# Minibinder mutations against a bacterial 6-O-methylguanine DNA methyltransferase

The target is a bacterial 6-O-methylguanine DNA methyltransferase, DNA binding domain protein.

Target sequence: MAVDIASFRKDVYSIVASIPRGRVLSYGQVAWLTGHPTHCRLVGSVLHGAAESDGLPCHRVVNSAGRTVPGWQEQRRLLEAEGITFRPNGCVDMKKWQWKLE

Starting binder, the first template: DEFEEVLELAKSLSPKKRRKALKLVREIWKEVEELRDELENDPNLSPKKRAHIEHDIEDLIDNMKFIVKNYKAGLGDDDDDDQ

Here is the predicted structure of the unmutated complex.
Amino acid sequence: MAVDIASFRKDVYSIVASIPRGRVLSYGQVAWLTGHPTHCRLVGSVLHGAAESDGLPCHRVVNSAGRTVPGWQEQRRLLEAEGITFRPNGCVDMKKWQWKLE
Amino acid sequence: DEFEEVLELAKSLSPKKRRKALKLVREIWKEVEELRDELENDPNLSPKKRAHIEHDIEDLIDNMKFIVKNYKAGLGDDDDDDQ
């Protein structure tokens, strides 16, 4: 059950760095890919601490409904600059823009 | 409740996949219960802090459903796990 935080952080960074411009992953997707599928909140914590480091595209991670981080208004602007569209409810159109890693 | 909804979603899984998926779902559900207890029992929560906890609960519930969906799609199984 215990997660090695340093190893988890490296995995999260690697996954997020791989998200193509114009695509998004959900926190649950990132957690799944690390091998720790129940740790979506820890993904969020790791990315919150990493936002300015190494140009990591943290803005490309949203929740499964496509909701952006509360209080981070620039996230939407960054995603729109990449061509990503939002639904009227303010969430990313995940059917169009979720990266499907197939 | 949301846990019962996820149990219903999981009914179509094989018994082995259902056990694996629900073990993960129960871990997340415990976290949901803890956050709901905090909402109910912490008299000092600011409106901003309350909203963050509510968003976290929403995300956790979505993750429970996502896990079951992945098991239904076959993404949760490695060849090693089927031995």
């Amino acid at each position: 059950m215990a997660v090695d935080i340093a190893s988890f952080r490296k995995d999260v960074y690697s996954i997020v760095a791989s998200i193509p411009r114009g695509r998004v992953l959900s926190y649950g997707q990132v957690a799944w890919l690390t091998g720790h599928p129940t740790h979506c909140r820890l993904v969020g914590s790791v990315l919150h601490g990493a936002a300015e480091s190494d140009g990591l595209p943290c803005h490309r991670v949203v929740n499964s409904a496509g909701r952006t981080v509360p209080g981070w208004q620039e996230q939407r602007r960054l995603l729109e600059a990449e061509g990503i569209t939002f639904r009227p409810n303010g969430c990313v159109d995940m059917k169009k823009w979720q990266w499907k890693l197939e | 409740d949301e846990f019962e909804e996820v149990l219903e979603l999981a009914k179509s899984l094989s018994p082995k996949k259902r056990r694996k998926a629900l073990k993960l779902v129960r871990e997340i559900w415990k976290e949901v219960e803890e956050l709901r207890d905090e909402l109910e029992n912490d008299p000092n929560l600011s409106p901003k802090k309350r909203a963050h906890i509510e968003h976290d609960i929403e995300d956790l519930i979505d993750n429970m459903k996502f896990i079951v969906k992945n098991y239904k799609a076959g993404l949760g199984d490695d060849d090693d796990d089927d031995q």

Every structure and outcome here is computed, and none has been measured.

## Trial 1: glutamate 27 to glutamine

This mutation in the binder's second helix is predicted to be neutral, so the template stays. Glu27 hydrogen-bonds to and rests against target Thr38, whereas glutamine only grazes target Met1 and Thr38. That hydrogen bond seems dispensable.

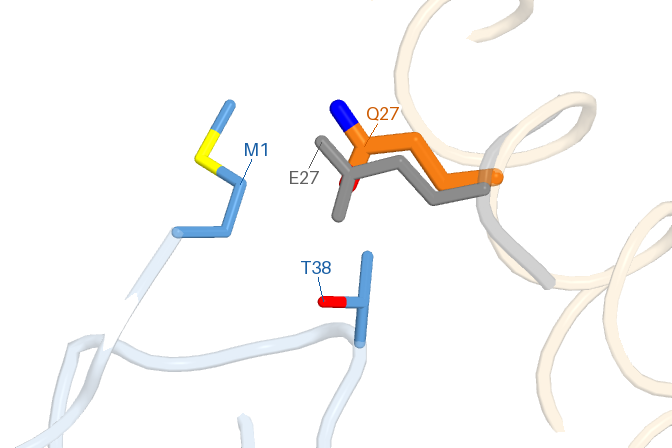
Glutamate 27 to glutamine, with the old side chain gray, the new one orange, and target Met1 and Thr38 blue. Only one of the repeated predictions is pictured each time, with dashes for its possible hydrogen bonds; the description keeps to bonds found in a majority of the models.

## Trial 2: leucine 24 to glutamate, phenylalanine 66 to leucine

Predicted affinity is lower with this pair. In the template, Leu24 lies against target Pro37 and Thr38, while Phe66, on the third helix, covers target Gly28, Gln29 and Trp32. The variant cannot be placed reliably, and either mutation could be responsible.

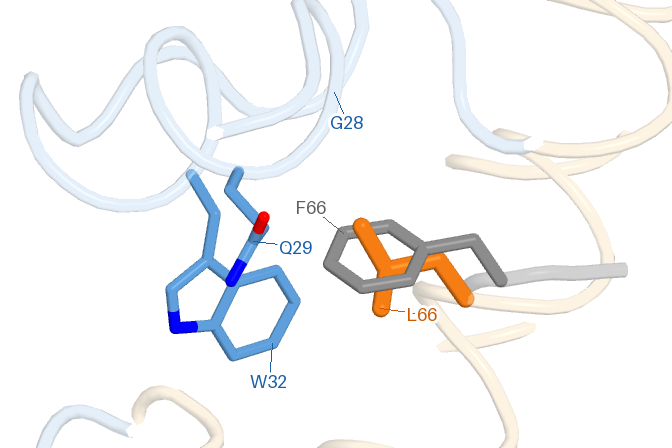
Phenylalanine 66 to leucine, beside target Gly28, Gln29 and Trp32.

## Trial 3: aspartate 59 to serine, aspartate 62 to serine

Two serines in the third helix are predicted to be strongly deleterious. Binder Asp59 and Asp62 hydrogen-bond to target Asn63 and Ser64, respectively, and the variant has no convincing binding mode. Serine may be too short at one or both positions.

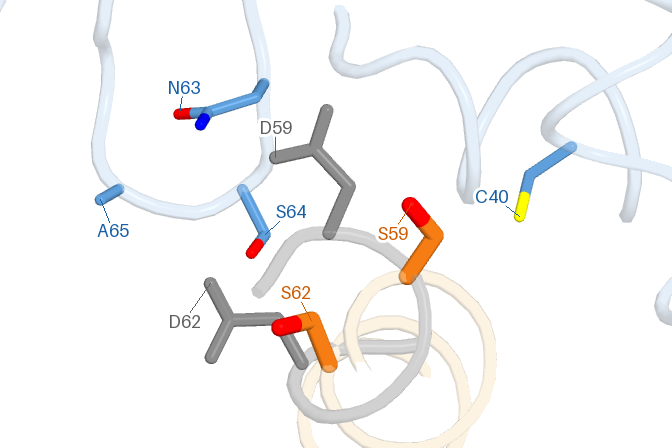
Aspartates 59 and 62 to serine, near target Asn63, Ser64 and Ala65.

## Trial 4: glutamate 27 to isoleucine

With isoleucine here, predicted affinity is far lower. The contact with target Thr38 gives way to an uncertain pose. Since glutamine is tolerated, the trouble probably lies in the branched, nonpolar side chain rather than the lost charge.

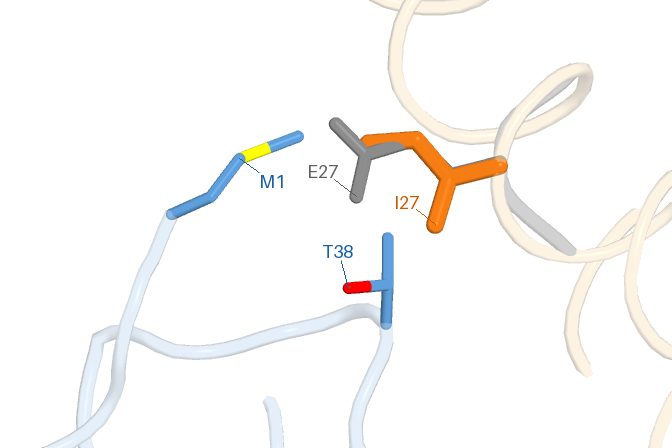
Glutamate 27 to isoleucine, overlaid on the template's pose near target Met1 and Thr38.

## Trial 5: leucine 24 to threonine

Threonine at 24 is predicted to be deleterious. No dependable complex emerges, suggesting that target Pro37 and Thr38 need leucine's larger hydrophobic surface. That could also account for trial 2.

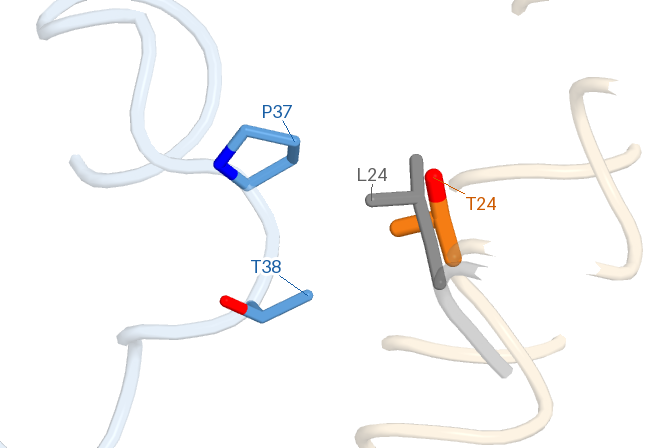
Leucine 24 to threonine, beside target Pro37 and Thr38.

## Trial 6: aspartate 62 to valine

Predicted affinity is higher with valine, which enters the template. Binder residue 62 trades its hydrogen bond to target Ser64 for packing against it. Binder His55 gains contact with target Asn63 and hydrogen bonds to the target backbone at Arg67 and Thr68, while the binder's own Asn63 leaves target Cys40. The benefit may be local or come from this resettling.

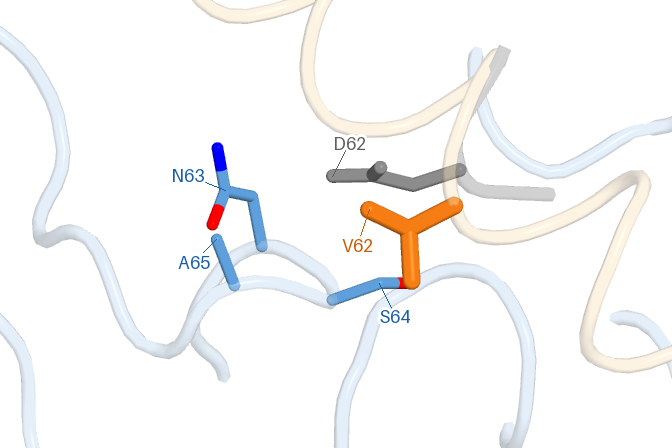
Aspartate 62 to valine, with target Asn63, Ser64 and Ala65.

## Trial 7: asparagine 70 to methionine, aspartate 77 to tyrosine

Together these are predicted to be strongly beneficial, and both carry forward. Binder Met70 leans on target Trp32, as asparagine does. In the binder's loop, Asp77 has no stable partner, but Tyr77 lies against target Trp32, Gly35 and Pro37 and hydrogen-bonds to the Trp32 backbone. Binder His55 loses its recent gains. Fuller burial of the tryptophan is a plausible explanation, though the two contributions cannot be separated.

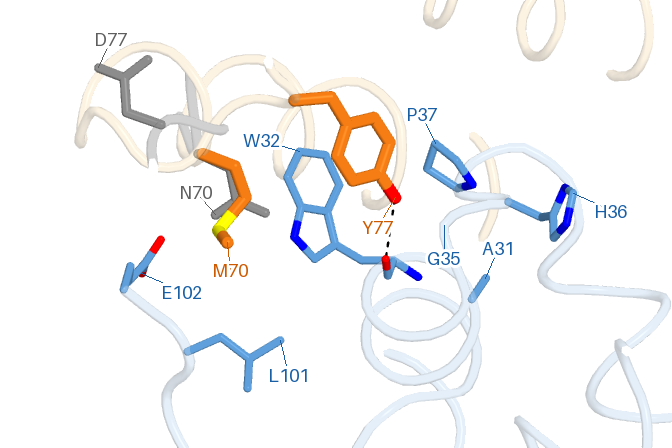
Aspartate 77 to tyrosine and asparagine 70 to methionine near target Trp32, Gly35 and Pro37, with the old binder overlaid on the new pose.

## Trial 8: lysine 23 to valine, glutamate 27 to glutamine

This combination gives far lower predicted affinity. Binder Lys23 has no lasting target contact and Glu27 meets target Thr38, but the variant finds no reliable pose. Glutamine alone is neutral in trial 1, so suspicion falls on valine, a poor helix former, or on the combination in this template.

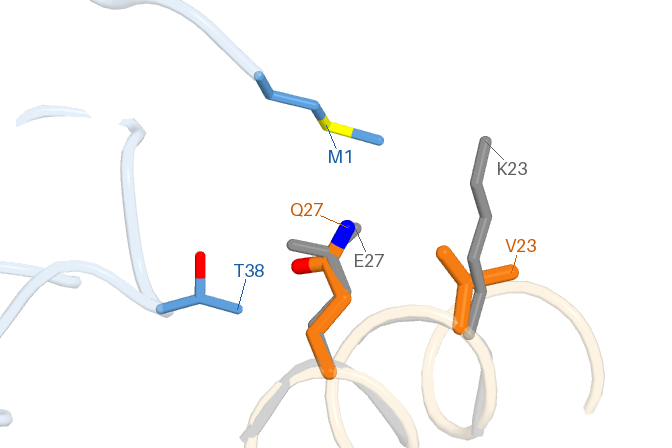
Lysine 23 to valine and glutamate 27 to glutamine, overlaid on the template's pose with target Met1 and Thr38.

## Trial 9: lysine 69 to leucine, methionine 70 to leucine

The paired leucines are predicted to be highly deleterious. Binder residue 69 has no steady partner either way, and Leu70 still meets target Trp32. The binder even gains contacts with target Tyr27 and Pro70, so the contacts do not explain the loss.

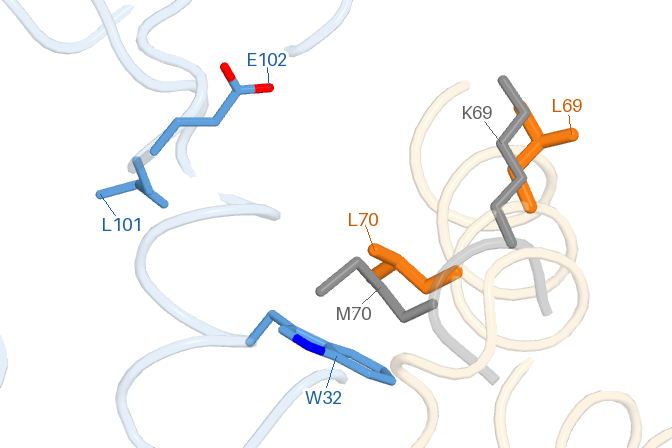
Lysine 69 and methionine 70 to leucine, with target Trp32, Leu101 and Glu102.

## Trial 10: histidine 55 to phenylalanine, leucine 75 to lysine

The pair is predicted to be beneficial and joins the template. Where binder His55 touches only target Arg67, Phe55 nestles among target Tyr27, Asn63, Arg67, Thr68, Val69 and Pro70, its backbone hydrogen-bonding to that asparagine. Binder Lys75 keeps leucine's contact with target Glu102 and adds a hydrogen bond to the backbone of target Leu101. Binder Glu58 also picks up target Asn63 and Ala65. Either mutation could supply the gain.

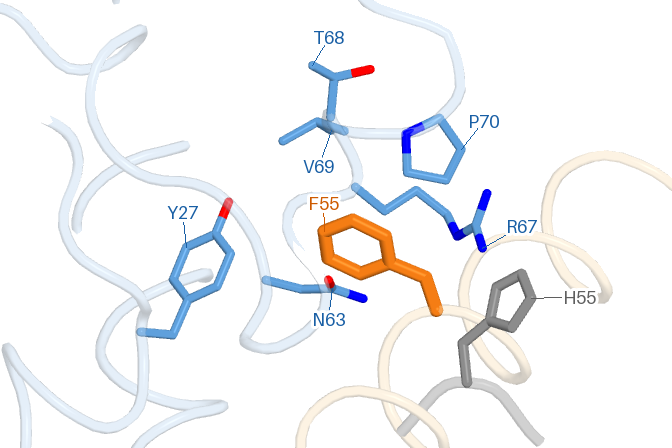
Histidine 55 to phenylalanine, among target Tyr27, Asn63 and Arg67 through Pro70.

## Trial 11: phenylalanine 55 to lysine, glutamate 58 to valine

Predicted affinity is much lower after these mutations. They remove the binder's Phe55 ring and Glu58's salt bridge to target Arg67, and the pose becomes uncertain. Adding a positive charge near that arginine while deleting a negative one is probably unfavorable.

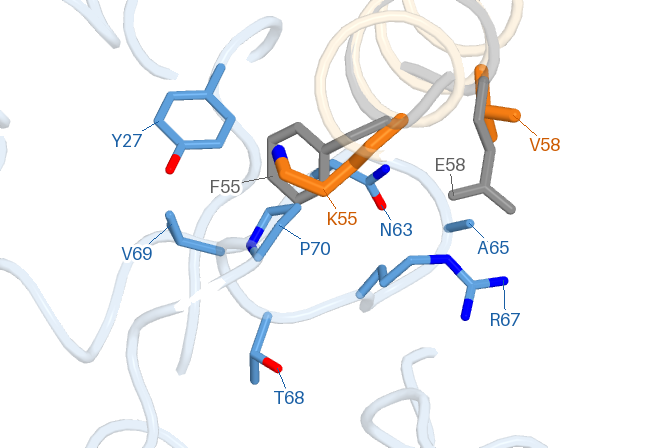
Phenylalanine 55 to lysine and glutamate 58 to valine, overlaid on the template's pose near target Tyr27, Asn63 and Arg67.

## Trial 12: methionine 70 to phenylalanine

A ring at 70 is predicted to be deleterious. Binder Met70 now reaches target Trp32, Leu101 and Glu102, while phenylalanine keeps only Trp32. Binder Leu60, Phe66 and Lys75 also lose interactions. A flexible chain seems to fit here better than a rigid ring.

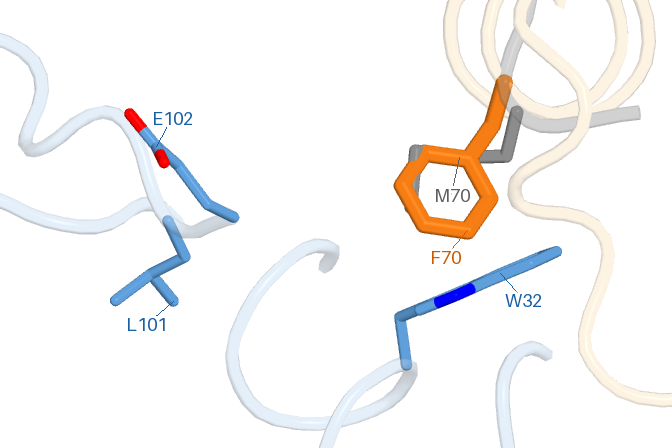
Methionine 70 to phenylalanine, beside target Trp32, Leu101 and Glu102.

## Trial 13: histidine 52 to asparagine, phenylalanine 55 to methionine

Predicted affinity is essentially unchanged, and the template stands. Binder residue 52 only skims the target in either form. Met55 retains just target Arg67, and binder Glu58 loses target Asn63 and Ala65, while binder Ile67 gains target Pro37. The ring's many contacts may matter less than they appear to.

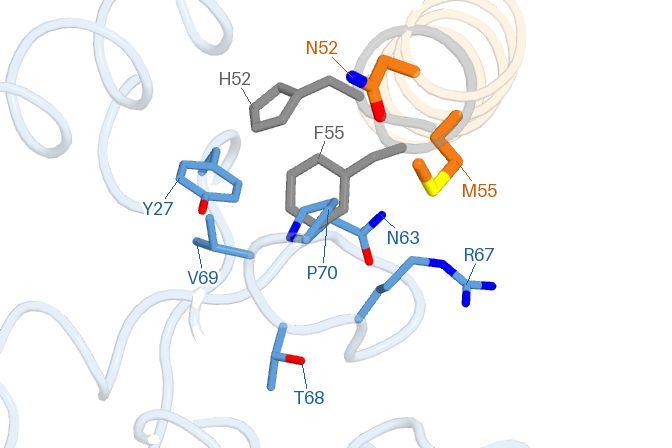
Phenylalanine 55 to methionine and histidine 52 to asparagine, with target Tyr27, Arg67 and Pro70.

## Trial 14: leucine 60 to methionine, asparagine 63 to threonine

This variant has higher predicted affinity and becomes the template. Binder Met60 keeps leucine's contact with target Arg41 but not Cys40. Binder Thr63 gives up asparagine's hydrogen bond to the backbone of target Pro37 and settles against target Gly28, while binder Ile67 gains Pro37. The helix may simply seat better, through either mutation or both.

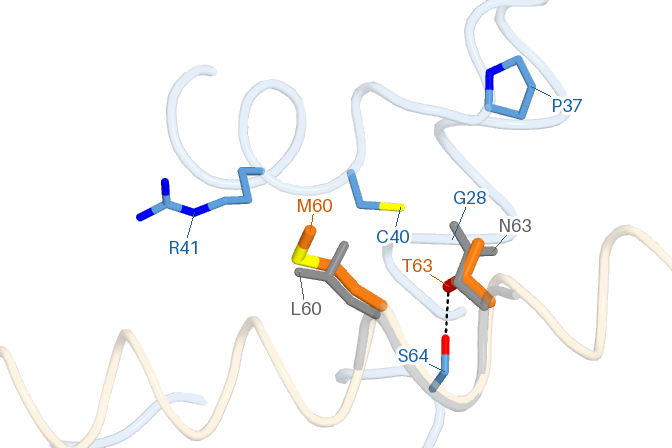
Asparagine 63 to threonine and leucine 60 to methionine, near target Gly28, Pro37, Cys40 and Arg41.

## Trial 15: phenylalanine 66 to aspartate

Aspartate here is predicted to be neutral and is not kept. Binder Phe66 rests on target Gln29 and Trp32, whereas Asp66 makes no lasting contact, and binder Ile67 slips off target Pro37. The ring apparently contributes little in this template.

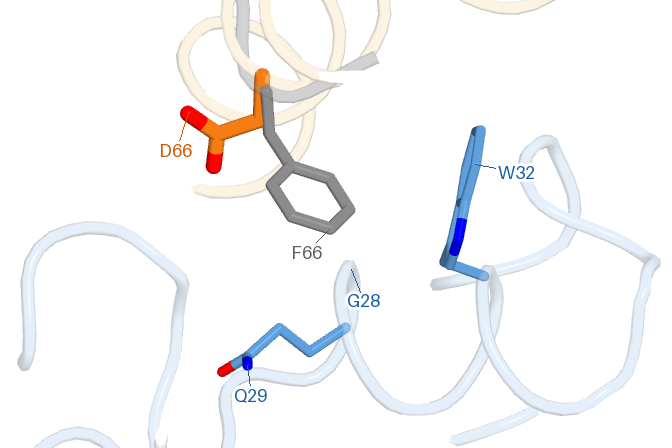
Phenylalanine 66 to aspartate, beside target Gly28, Gln29 and Trp32.

## Trial 16: methionine 60 to tyrosine, threonine 63 to asparagine

These mutations lower predicted affinity. Binder Tyr60 touches target Cys40 as well as Arg41, and binder Asn63 trades target Gly28 for Cys40 and the Pro37 backbone. However, binder Glu31 loses its salt bridge to target Arg41, and binder Ile67 leaves Pro37. The bulky tyrosine may disturb the arginine, though the reversion could also matter.

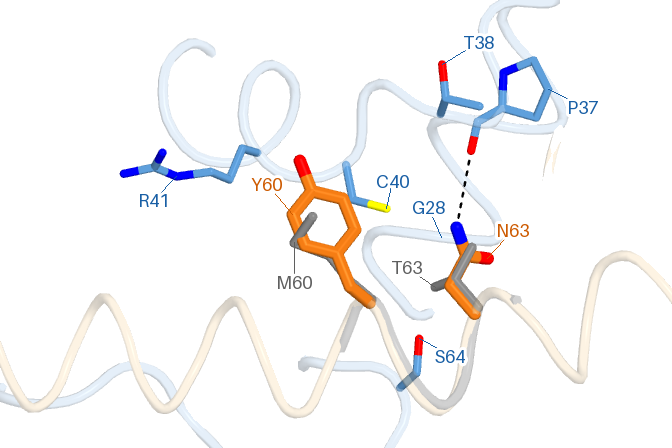
Methionine 60 to tyrosine and threonine 63 to asparagine, near target Gly28, Pro37, Cys40 and Arg41.

## Trial 17: aspartate 59 to phenylalanine, tyrosine 77 to isoleucine

The double mutation is predicted to be severely deleterious. In the template, Asp59 hydrogen-bonds to target Ser64 through both its side chain and backbone, and Tyr77 to the backbone of target Trp32. Neither new side chain can form such bonds, which may be why no credible pose remains.

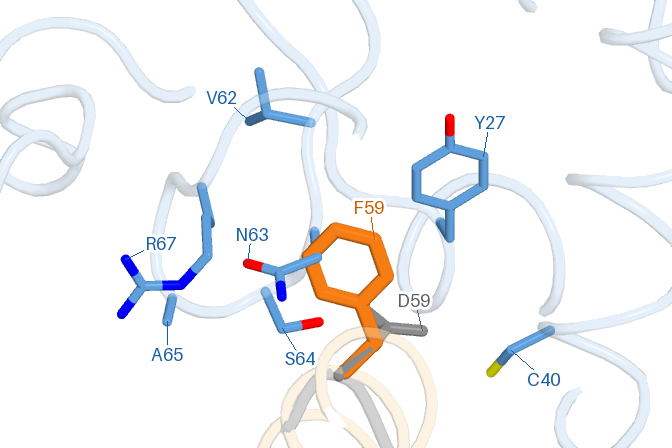
Aspartate 59 to phenylalanine, overlaid on the template's pose near target Tyr27, Asn63 and Ser64.

## The best design and what the target wants

The best design comes from trial 14, with far higher predicted affinity than the start. It carries Phe55, Met60, Val62, Thr63, Met70, Lys75 and Tyr77.

Final sequence: DEFEEVLELAKSLSPKKRRKALKLVREIWKEVEELRDELENDPNLSPKKRAHIEFDIEDMIVTMKFIVKMYKAGKGYDDDDDQ

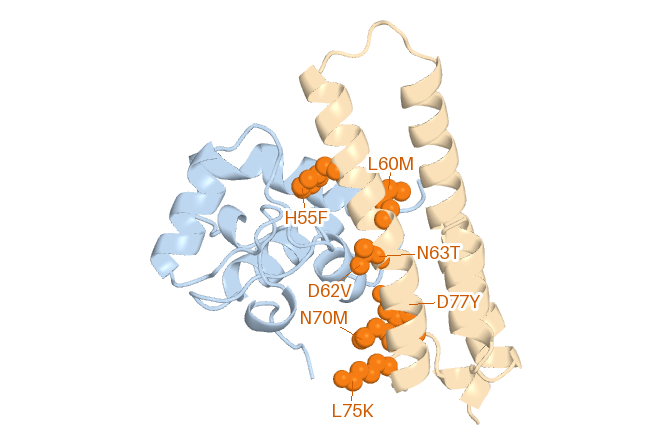
The final complex, with the target pale blue, the binder pale orange and the mutated side chains as orange spheres.

The predictions favor covering target Trp32 and Pro37 with a flexible methionine at binder position 70, a tyrosine at 77 and a hydrophobic leucine at 24. Around target Arg41, the favored binder keeps acidic Glu31 and Asp56, neither tested by mutation, and pairs Met60 with a small Thr63. Along target Asn63 through Pro70, the predictions favor binder Val62, phenylalanine or methionine at 55, and acids at 58 and 59, although only the valine is tested alone. Binder position 27 seems to need polarity, while 66 tolerates losing its ring.

They argue against polar residues at binder position 24, isoleucine at 27 and phenylalanine at 70. Paired mutations also caution against valine at 23, lysine at 55, tyrosine at 60, leucines at 69 and 70, and removing Glu58, Asp59 or Tyr77.